# Nanobody substitutions against a metal-sulfur cluster assembly factor

The binder covers a surface made mostly of loops on a metal-sulfur cluster assembly factor from Chloroflexota. The site combines the target's glycine-rich C-terminal stretch with a neighbouring hydrophobic patch. All structures and outcomes here come from a prediction model, and real binding may differ.

Target, possibly one domain of the full protein: MVASKEDELMESLRSVIDPEIGLNVVELGLIRSTELDEENDTANITMILTTPFCPYGPQLIGQVREAGSQVMSGGVTVEIGTELWDPSMMEEGAGGDWGLF

Starting nanobody: QVQLQESGGGLVQAGGSLRLSCAASGTIYFILISGWYRQAPGKERELVAGIRFGGGTAYADSVKGRFTISRDNAKNTVYLQMNSLKPEDTAVYYCAVKDLSYDGGYRFEPYWGQGTQVTVSS

Structure prediction before any mutation:
């Protein structure tokens, strides 16, 4: 019933917006894994980028680290995964509002 | 560049049914959202029904229970089944999609059809 620590972490990461697409990194499927260490209140986050040469990569990594550290008091480690992003990785509800196009 | 072609509009008596179709063609990569909008004379355009990647749907309150949106991904076509039509459903109905595009980076772009007239007589 109550959100898990992992759920809290993922909710915090939704604050990080990919500046090209305008969707958050979680709904885009860019967060590939989160491995929590409950004893130390830390997490290892594996993420990818929509393109391999994204000029915003370092900024996004920093934002993910910062957002994760707001939940994990021991801080987070962010690694870049090797998967190529595909739009089928997005959450089923991705794409924002139903309003005007 | 996506082109949308609507069909299925026309004149129908109140209580009748129509099925609108919207076929997408051109360079289509990944349609995130498809939807139907309508605009009656003197009114603002409003969302009627939408369908997301993954199948989630939304409807305007005024059409819930009467209209059903669906899609055929193999044909890149979205449908609006309109039942129990009322004179207040009279409007030009527009199809719209957001499709993924790439121009040095990915983004979603909106595309609109030219509209099809639906007229419901009492």
């Amino acid at each position: 019933m109550v959100a898990s620590k992992e759920d809290e972490l993922m909710e915090s990461l939704r604050s990080v917006i990919d500046p090209e697409i305008g969707l958050n990194v979680v709904e885009l499927g860019l967060i590939r894994s989160t491995e929590l260490d409950e004893e130390n209140d830390t997490a290892n986050i594996t993420m990818i980028l929509t393109t391999p040469f994204c000029p915003y990569g370092p900024q996004l990594i920093g934002q993910v680290r910062e957002a994760g550290s707001q939940v994990m008091s021991g801080g987070v480690t962010v690694e870049i995964g090797t998967e190529l992003w595909d739009p089928s990785m997005m959450e089923e509800g991705a794409g924002g509002d139903w309003g005007l196009f | 560049q996506v082109q949308l072609q609507e069909s299925g509009g026309g004149l129908v008596q109140a209580g009748g049914s129509l099925r609108l179709s919207c076929a997408a063609s051109g360079t289509i990569y990944f349609i995130l959202i498809s939807g139907w909008y309508r605009q009656a004379p003197g009114k603002e355009r409003e969302l009627v029904a939408g369908i997301r990647f993954g199948g989630g749907t939304a409807y305007a309150d005024s059409v819930k229970g009467r209209f059903t949106i669906s899609r055929d991904n193999a044909k890149n076509t979205v449908y609006l089944q309109m039942n129990s039509l009322k004179p207040e459903d009279t409007a030009v109905y527009y199809c719209a999609v957001k499709d993924l595009s790439y121009d040095g980076g990915y983004r979603f772009e909106p595309y609109w059809g030219q509209g099809t007239q639906v007229t419901v007589s009492s």

Numbering is sequential along each chain, with no antibody scheme applied. Every substitution is in the binder. Each round starts from the parent, the best design so far, and its substitutions carry forward only if the variant outranks that parent.

## Round 1: R52F and L100F

Per the model, binding after R52F and L100F moves sharply downward from the parent. In the parent, R52 in CDR2 hydrogen-bonds to the backbone of target G93, A94 and G96 and lies against target W98. Binder L100 in CDR3 touches target W85 and P87. The variant has no reliable placement, plausibly because a phenyl ring cannot donate arginine's hydrogen bonds.

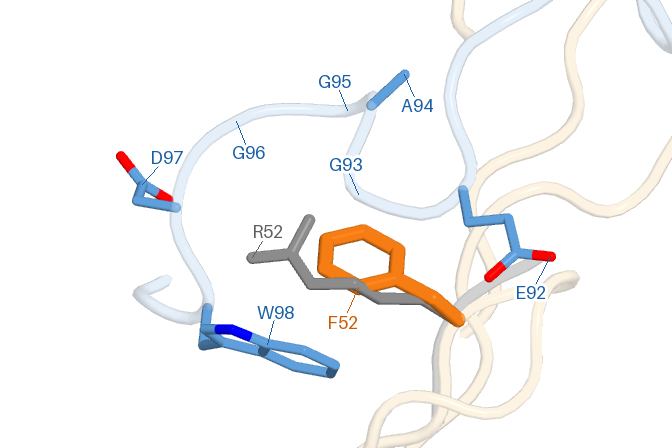
R52F beside target E92 through W98, with the variant laid onto the parent's pose, the old side chain gray, the new one orange and target residues blue. Here and below, any dashes link polar atoms that lie close in one sampled model; the text goes by what most predictions agree on, which may be fewer bonds.

## Round 2: I33A, S34Y and K98R

Engineered into the parent, I33A, S34Y and K98R are predicted to loosen binding. I33 in CDR1 rests against target W98 and F101, K98 in CDR3 also meets F101, and S34 has no consistent partner. Alanine removes hydrophobic surface while tyrosine adds bulk next door. Either could hurt, but the variant's position is too uncertain to tell.

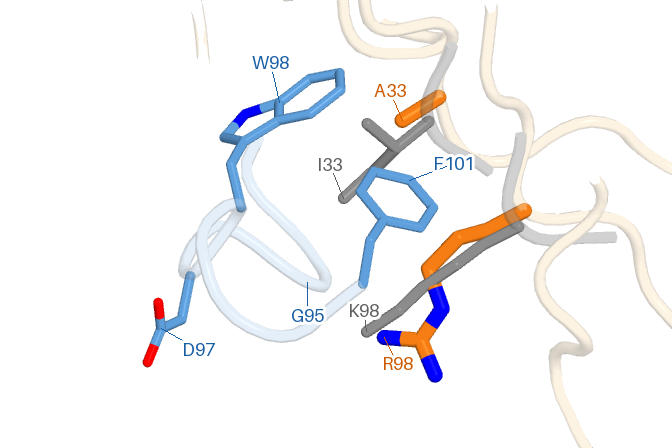
I33A and K98R with target G95, D97, W98 and F101.

## Round 3: G56I, L100Y and R107K

Introducing G56I, L100Y and R107K is expected to lower binding greatly. In the parent, G56 only grazes target W98, and R107 brushes target E20 and I21. No dependable pose emerges. Tyrosine at binder position 100 may crowd target W85 and P87, or isoleucine may strain CDR2 where glycine allows flexibility.

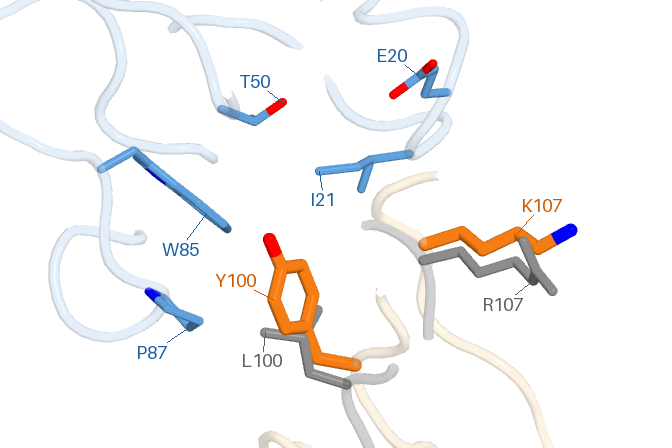
L100Y and R107K with target E20, I21, T50, W85 and P87.

## Round 4: L100A, G105E and Y106L

If L100A, G105E and Y106L are tested, they should come out far behind the parent. Y106 in CDR3 covers target I21, T50, T51 and W85, while G105 lies near target E20. The model cannot settle the variant in place. Shrinking both L100 and Y106 probably uncovers the hydrophobic patch, and the new glutamate may repel E20.

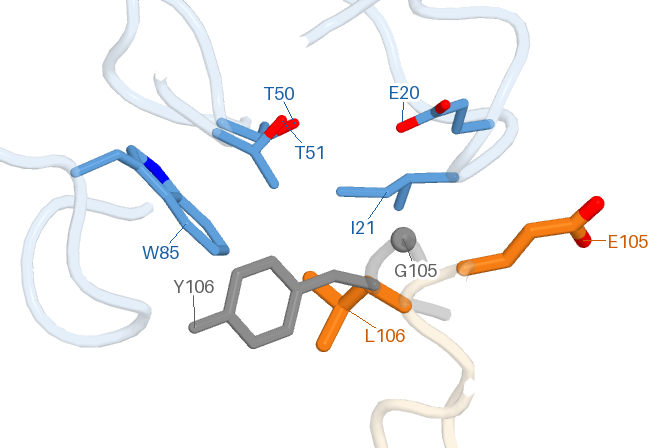
Y106L and G105E with target E20, I21, T50, T51 and W85.

## Round 5: G54A, K98R and D99Q

Per the model, binding after G54A, K98R and D99Q moves upward, and this variant becomes the parent. R98 keeps lysine's contact with target F101 and adds a hydrogen bond to the backbone of target G95, an interaction well suited to a guanidinium group. A54 sits closer against target E92 than glycine does. Q99, like the aspartate it replaces, has no lasting target contact.

Elsewhere, binder G55 gains a backbone hydrogen bond to target E92, and R52 loses its bond to target G93. Credit cannot be divided, but K98R now looks an unlikely sole cause of the loss in round 2.

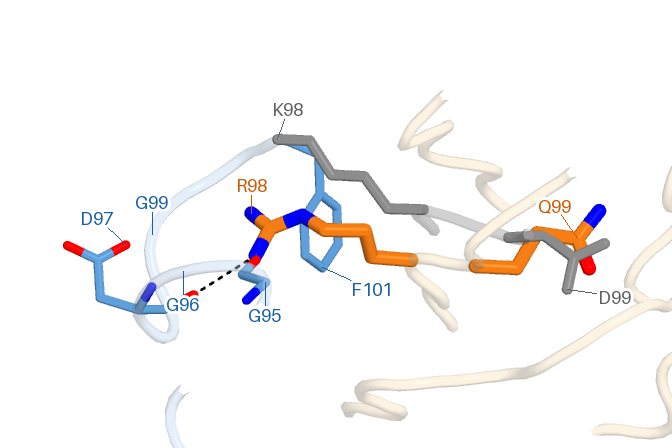
K98R and D99Q with target G95, G96, D97, G99 and F101.

## Round 6: S34T and R52K

Engineered into the parent, S34T and R52K are predicted to loosen binding severely. S34 skims target W98, while R52 touches target E92 and W98 and bonds to the G96 backbone. The variant's docking is unresolved. Lysine keeps the charge, so arginine's flat, hydrogen-bonding tip may be what matters, although S34T could contribute.

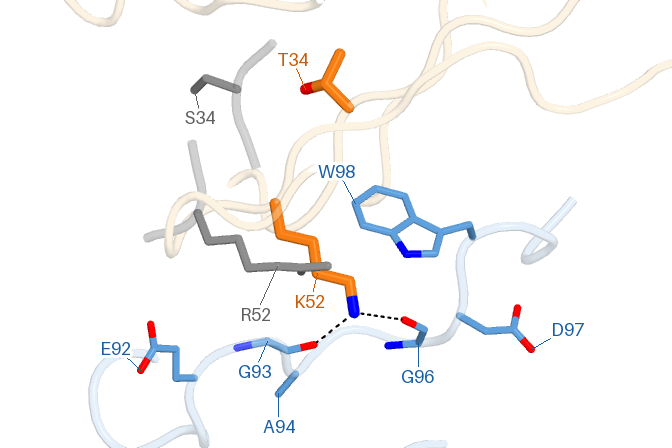
R52K and S34T with target E92, G93, A94, G96, D97 and W98.

## Round 7: A54F and V97W

Introducing A54F and V97W should lower binding steeply. A54 abuts target E92, and V97 makes only marginal contact with target F101. No convincing complex forms in the model. Large rings replace small side chains at both positions and may distort CDR2 or the base of CDR3.

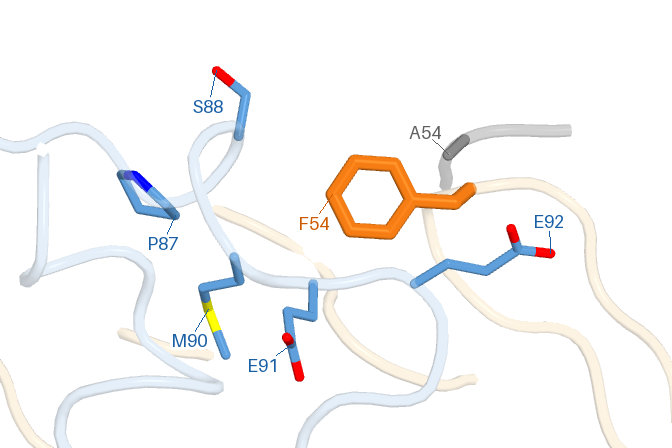
A54F with target P87, S88, M90, E91 and E92.

## Round 8: R52G, A58V and R98P

If R52G, A58V and R98P are tested, they should finish well behind the parent. The variant, which the model cannot position reliably, lacks both arginines that bond to the backbone of target G95 and G96. That loss is a likely cause. Proline may also bend CDR3, and valine may crowd target W98 where A58 fits.

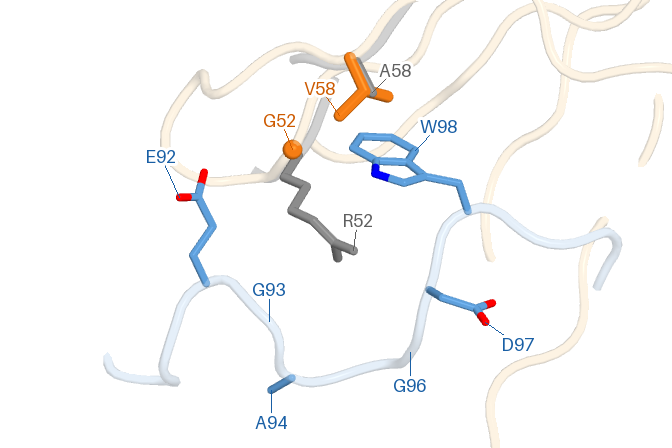
R52G and A58V with target E92, G93, A94, G96, D97 and W98, the variant overlaid on the parent's pose.

## Round 9: I33G, R52D and F53R

Per the model, binding after I33G, R52D and F53R moves downward. G33 retains only a trace of isoleucine's contact with target W98. D52 loses the hydrogen bond to target G96 and scarcely reaches W98, as expected of a short acid facing backbone carbonyls.

R53 gives up phenylalanine's contacts with target S88 and M90, but stays against E92 and bonds to the E91 backbone. The losses around target W98 seem to outweigh any benefit.

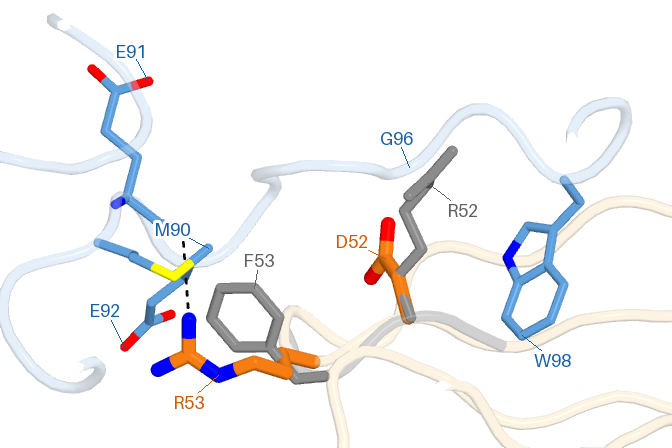
F53R and R52D with target M90, E91, E92, G96 and W98, the parent overlaid on the new pose.

## Round 10: L32M and Y106R

Engineered into the parent, L32M and Y106R are expected to loosen binding drastically. L32 in CDR1 lightly touches target M90 and A94, and Y106 lies against target I21 and W85. The new pose is uncertain. A charged group on that hydrophobic patch seems the likelier problem, since leucine to methionine is a mild exchange.

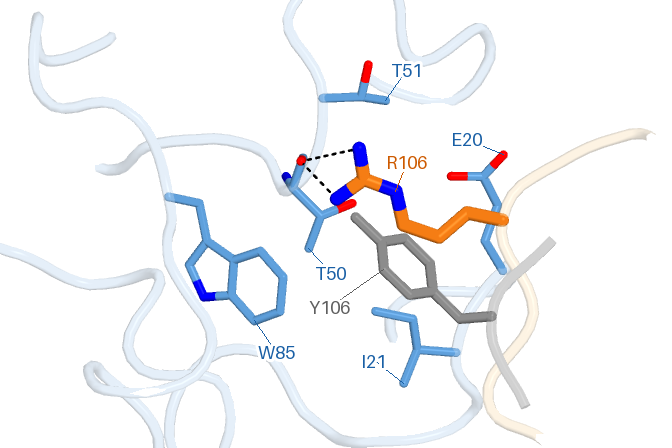
Y106R with target E20, I21, T50, T51 and W85.

## Round 11: T57V, Y106H and F108R

Introducing T57V, Y106H and F108R is predicted to lower binding by a wide margin. T57 is at the edge of target W98, while F108 in CDR3 covers target I21, L23 and G95. The variant finds no clear seat. With histidine and arginine replacing Y106 and F108, the hydrophobic patch probably loses much of its nonpolar cover.

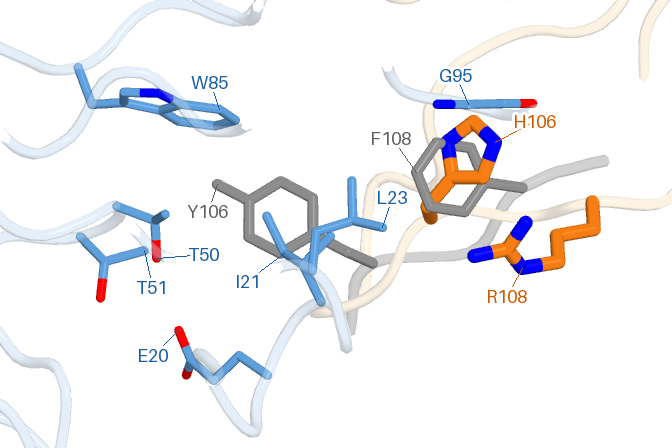
Y106H and F108R with target E20, I21, L23, T50, T51, W85 and G95, the variant overlaid on the parent's pose.

## Round 12: F108L and P110D

If F108L and P110D are tested, they should come out ahead of the parent, so both carry forward. L108 keeps a nonpolar contact with target L23 but gives up those with I21 and G95. D110 loses proline's contact with target F101.

These local losses do not explain the gain. CDR3 may let the target's flexible stretch settle differently: R52 regains its bond to target G93 and L32 closes on target M90, although G55 loses its bond to target E92.

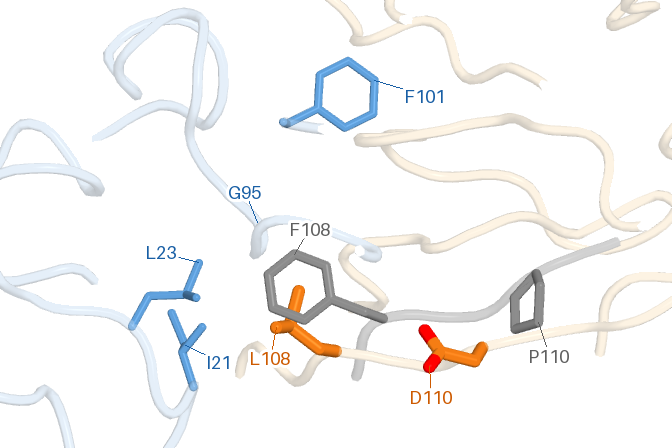
F108L and P110D with target I21, L23, G95 and F101.

## Round 13: F53R, A54G and L100M

Per the model, binding after F53R, A54G and L100M moves upward, making this variant the parent. Where phenylalanine simply rests against target M90, E91 and E92, R53 hydrogen-bonds to the M90 and E91 backbone and still touches E92. Its positive charge should suit this acidic segment. The restored G54 forms a backbone-to-backbone hydrogen bond with target E92.

M100 keeps leucine's contacts with target I21, W85 and P87 and also reaches M90, plausibly because it is longer and unbranched. No substitution is isolated, but unlike in round 9, R53 here has I33 and R52 alongside it.

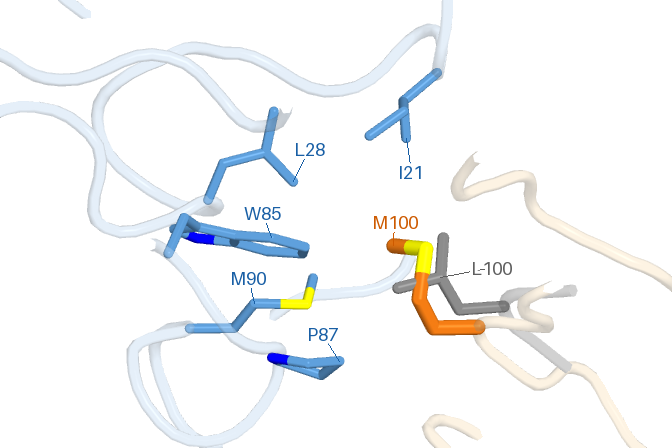
L100M with target I21, L28, W85, P87 and M90.

## Round 14: R52N, G54T and R98S

Engineered into the parent, R52N, G54T and R98S are predicted to loosen binding heavily. The parent's R52 bonds to target G93 and G96, R98 to G95, and G54 to E92. The variant cannot be placed with confidence. Asparagine and serine can donate hydrogen bonds but probably lack the reach, and threonine may disturb the CDR2 turn.

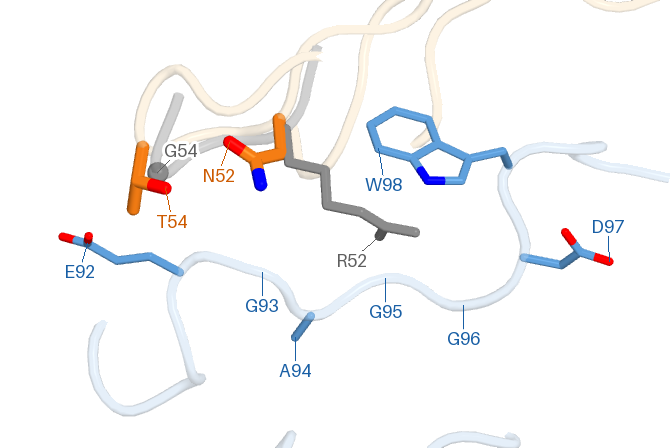
R52N and G54T with target E92 through W98, the variant overlaid on the parent's pose.

## Round 15: R53V and M100I

Introducing R53V and M100I is expected to lower binding. V53 has no persistent target contact, so the bonds to target M90 and E91 disappear, and G54 also loses its bond to target E92. I100 still touches target P87 and M90 but no longer I21 or W85. Although Y106 picks up target I21, T50 and T51, this apparently cannot offset the shorter side chains.

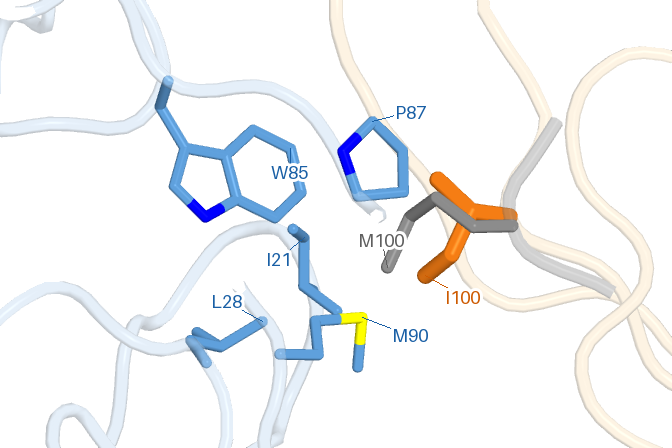
M100I with target I21, L28, W85, P87 and M90.

## Round 16: I33L and Y106H

If I33L and Y106H are tested, they should trail the parent. L33 keeps target W98 and trades G95 for D97 and F101. H106 keeps target W85 and trades P87 for I21. Elsewhere, L32 loses target G95, G54 its bond to target E92, and framework W112 its contact with target F101. The new shapes may shift the flexible stretch enough to weaken its other anchors.

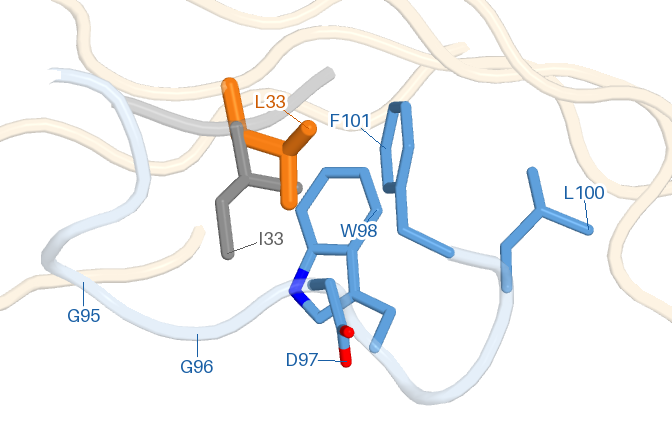
I33L with target G95, G96, D97, W98, L100 and F101.

## Round 17: L32Y, R98T and Y106F

Per the model, binding after L32Y, R98T and Y106F moves steeply downward. In the parent, L32 sits against target M90 and G95, R98 bonds to G95, and Y106 meets target W85 and P87. No trustworthy pose remains. Tyrosine may crowd the G95 region while threonine falls short of it, so the result says little about Y106's hydroxyl.

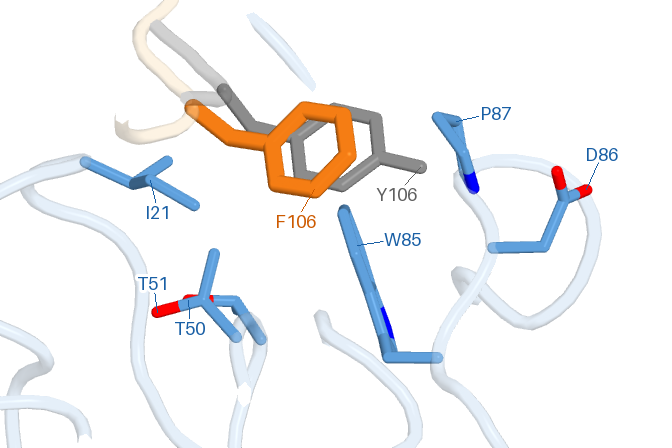
Y106F with target I21, T50, T51, W85, D86 and P87.

## The best design

The round 13 variant is the best overall. It is predicted to bind far better than the start, with moderate confidence in the modelled interface. It carries F53R, K98R, D99Q, L100M, F108L and P110D, with position 54 back to glycine.

Final sequence: QVQLQESGGGLVQAGGSLRLSCAASGTIYFILISGWYRQAPGKERELVAGIRRGGGTAYADSVKGRFTISRDNAKNTVYLQMNSLKPEDTAVYYCAVRQMSYDGGYRLEDYWGQGTQVTVSS

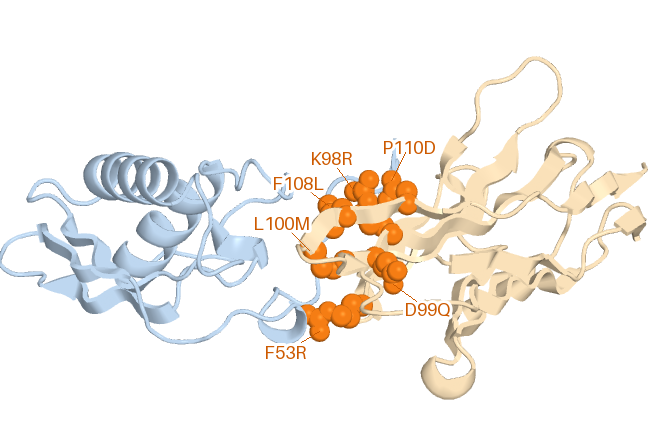
The whole final complex, with the target pale blue, the binder pale orange and side chains that differ from the start as orange spheres.

## What this target wants from a binder

The predictions favor long hydrogen-bond donors along the exposed backbone of target M90 through G96. Binder R52 reaches G93 and G96, R53 reaches M90 and E91, and R98 reaches G95. A small residue at binder position 54, glycine or alanine, fits beside target E92.

They also favor nonpolar cover in two places. Target W98 is held by binder I33, L47 and A58, with framework Y37 bonding to its backbone and joining W112 against target F101. On the patch around target I21, L23, W85 and P87, the preferred binder residues are a flexible methionine at 100, tyrosine at 106 and leucine at 108, with Y29 and F30 flanking P87.

The predictions disfavor replacing binder R52, even with lysine, altering I33 or Y106, shortening R53 or R98, putting rings at 54 or 100, and placing charge on the hydrophobic patch. Every round changes several residues together, so each preference is an inference from combinations.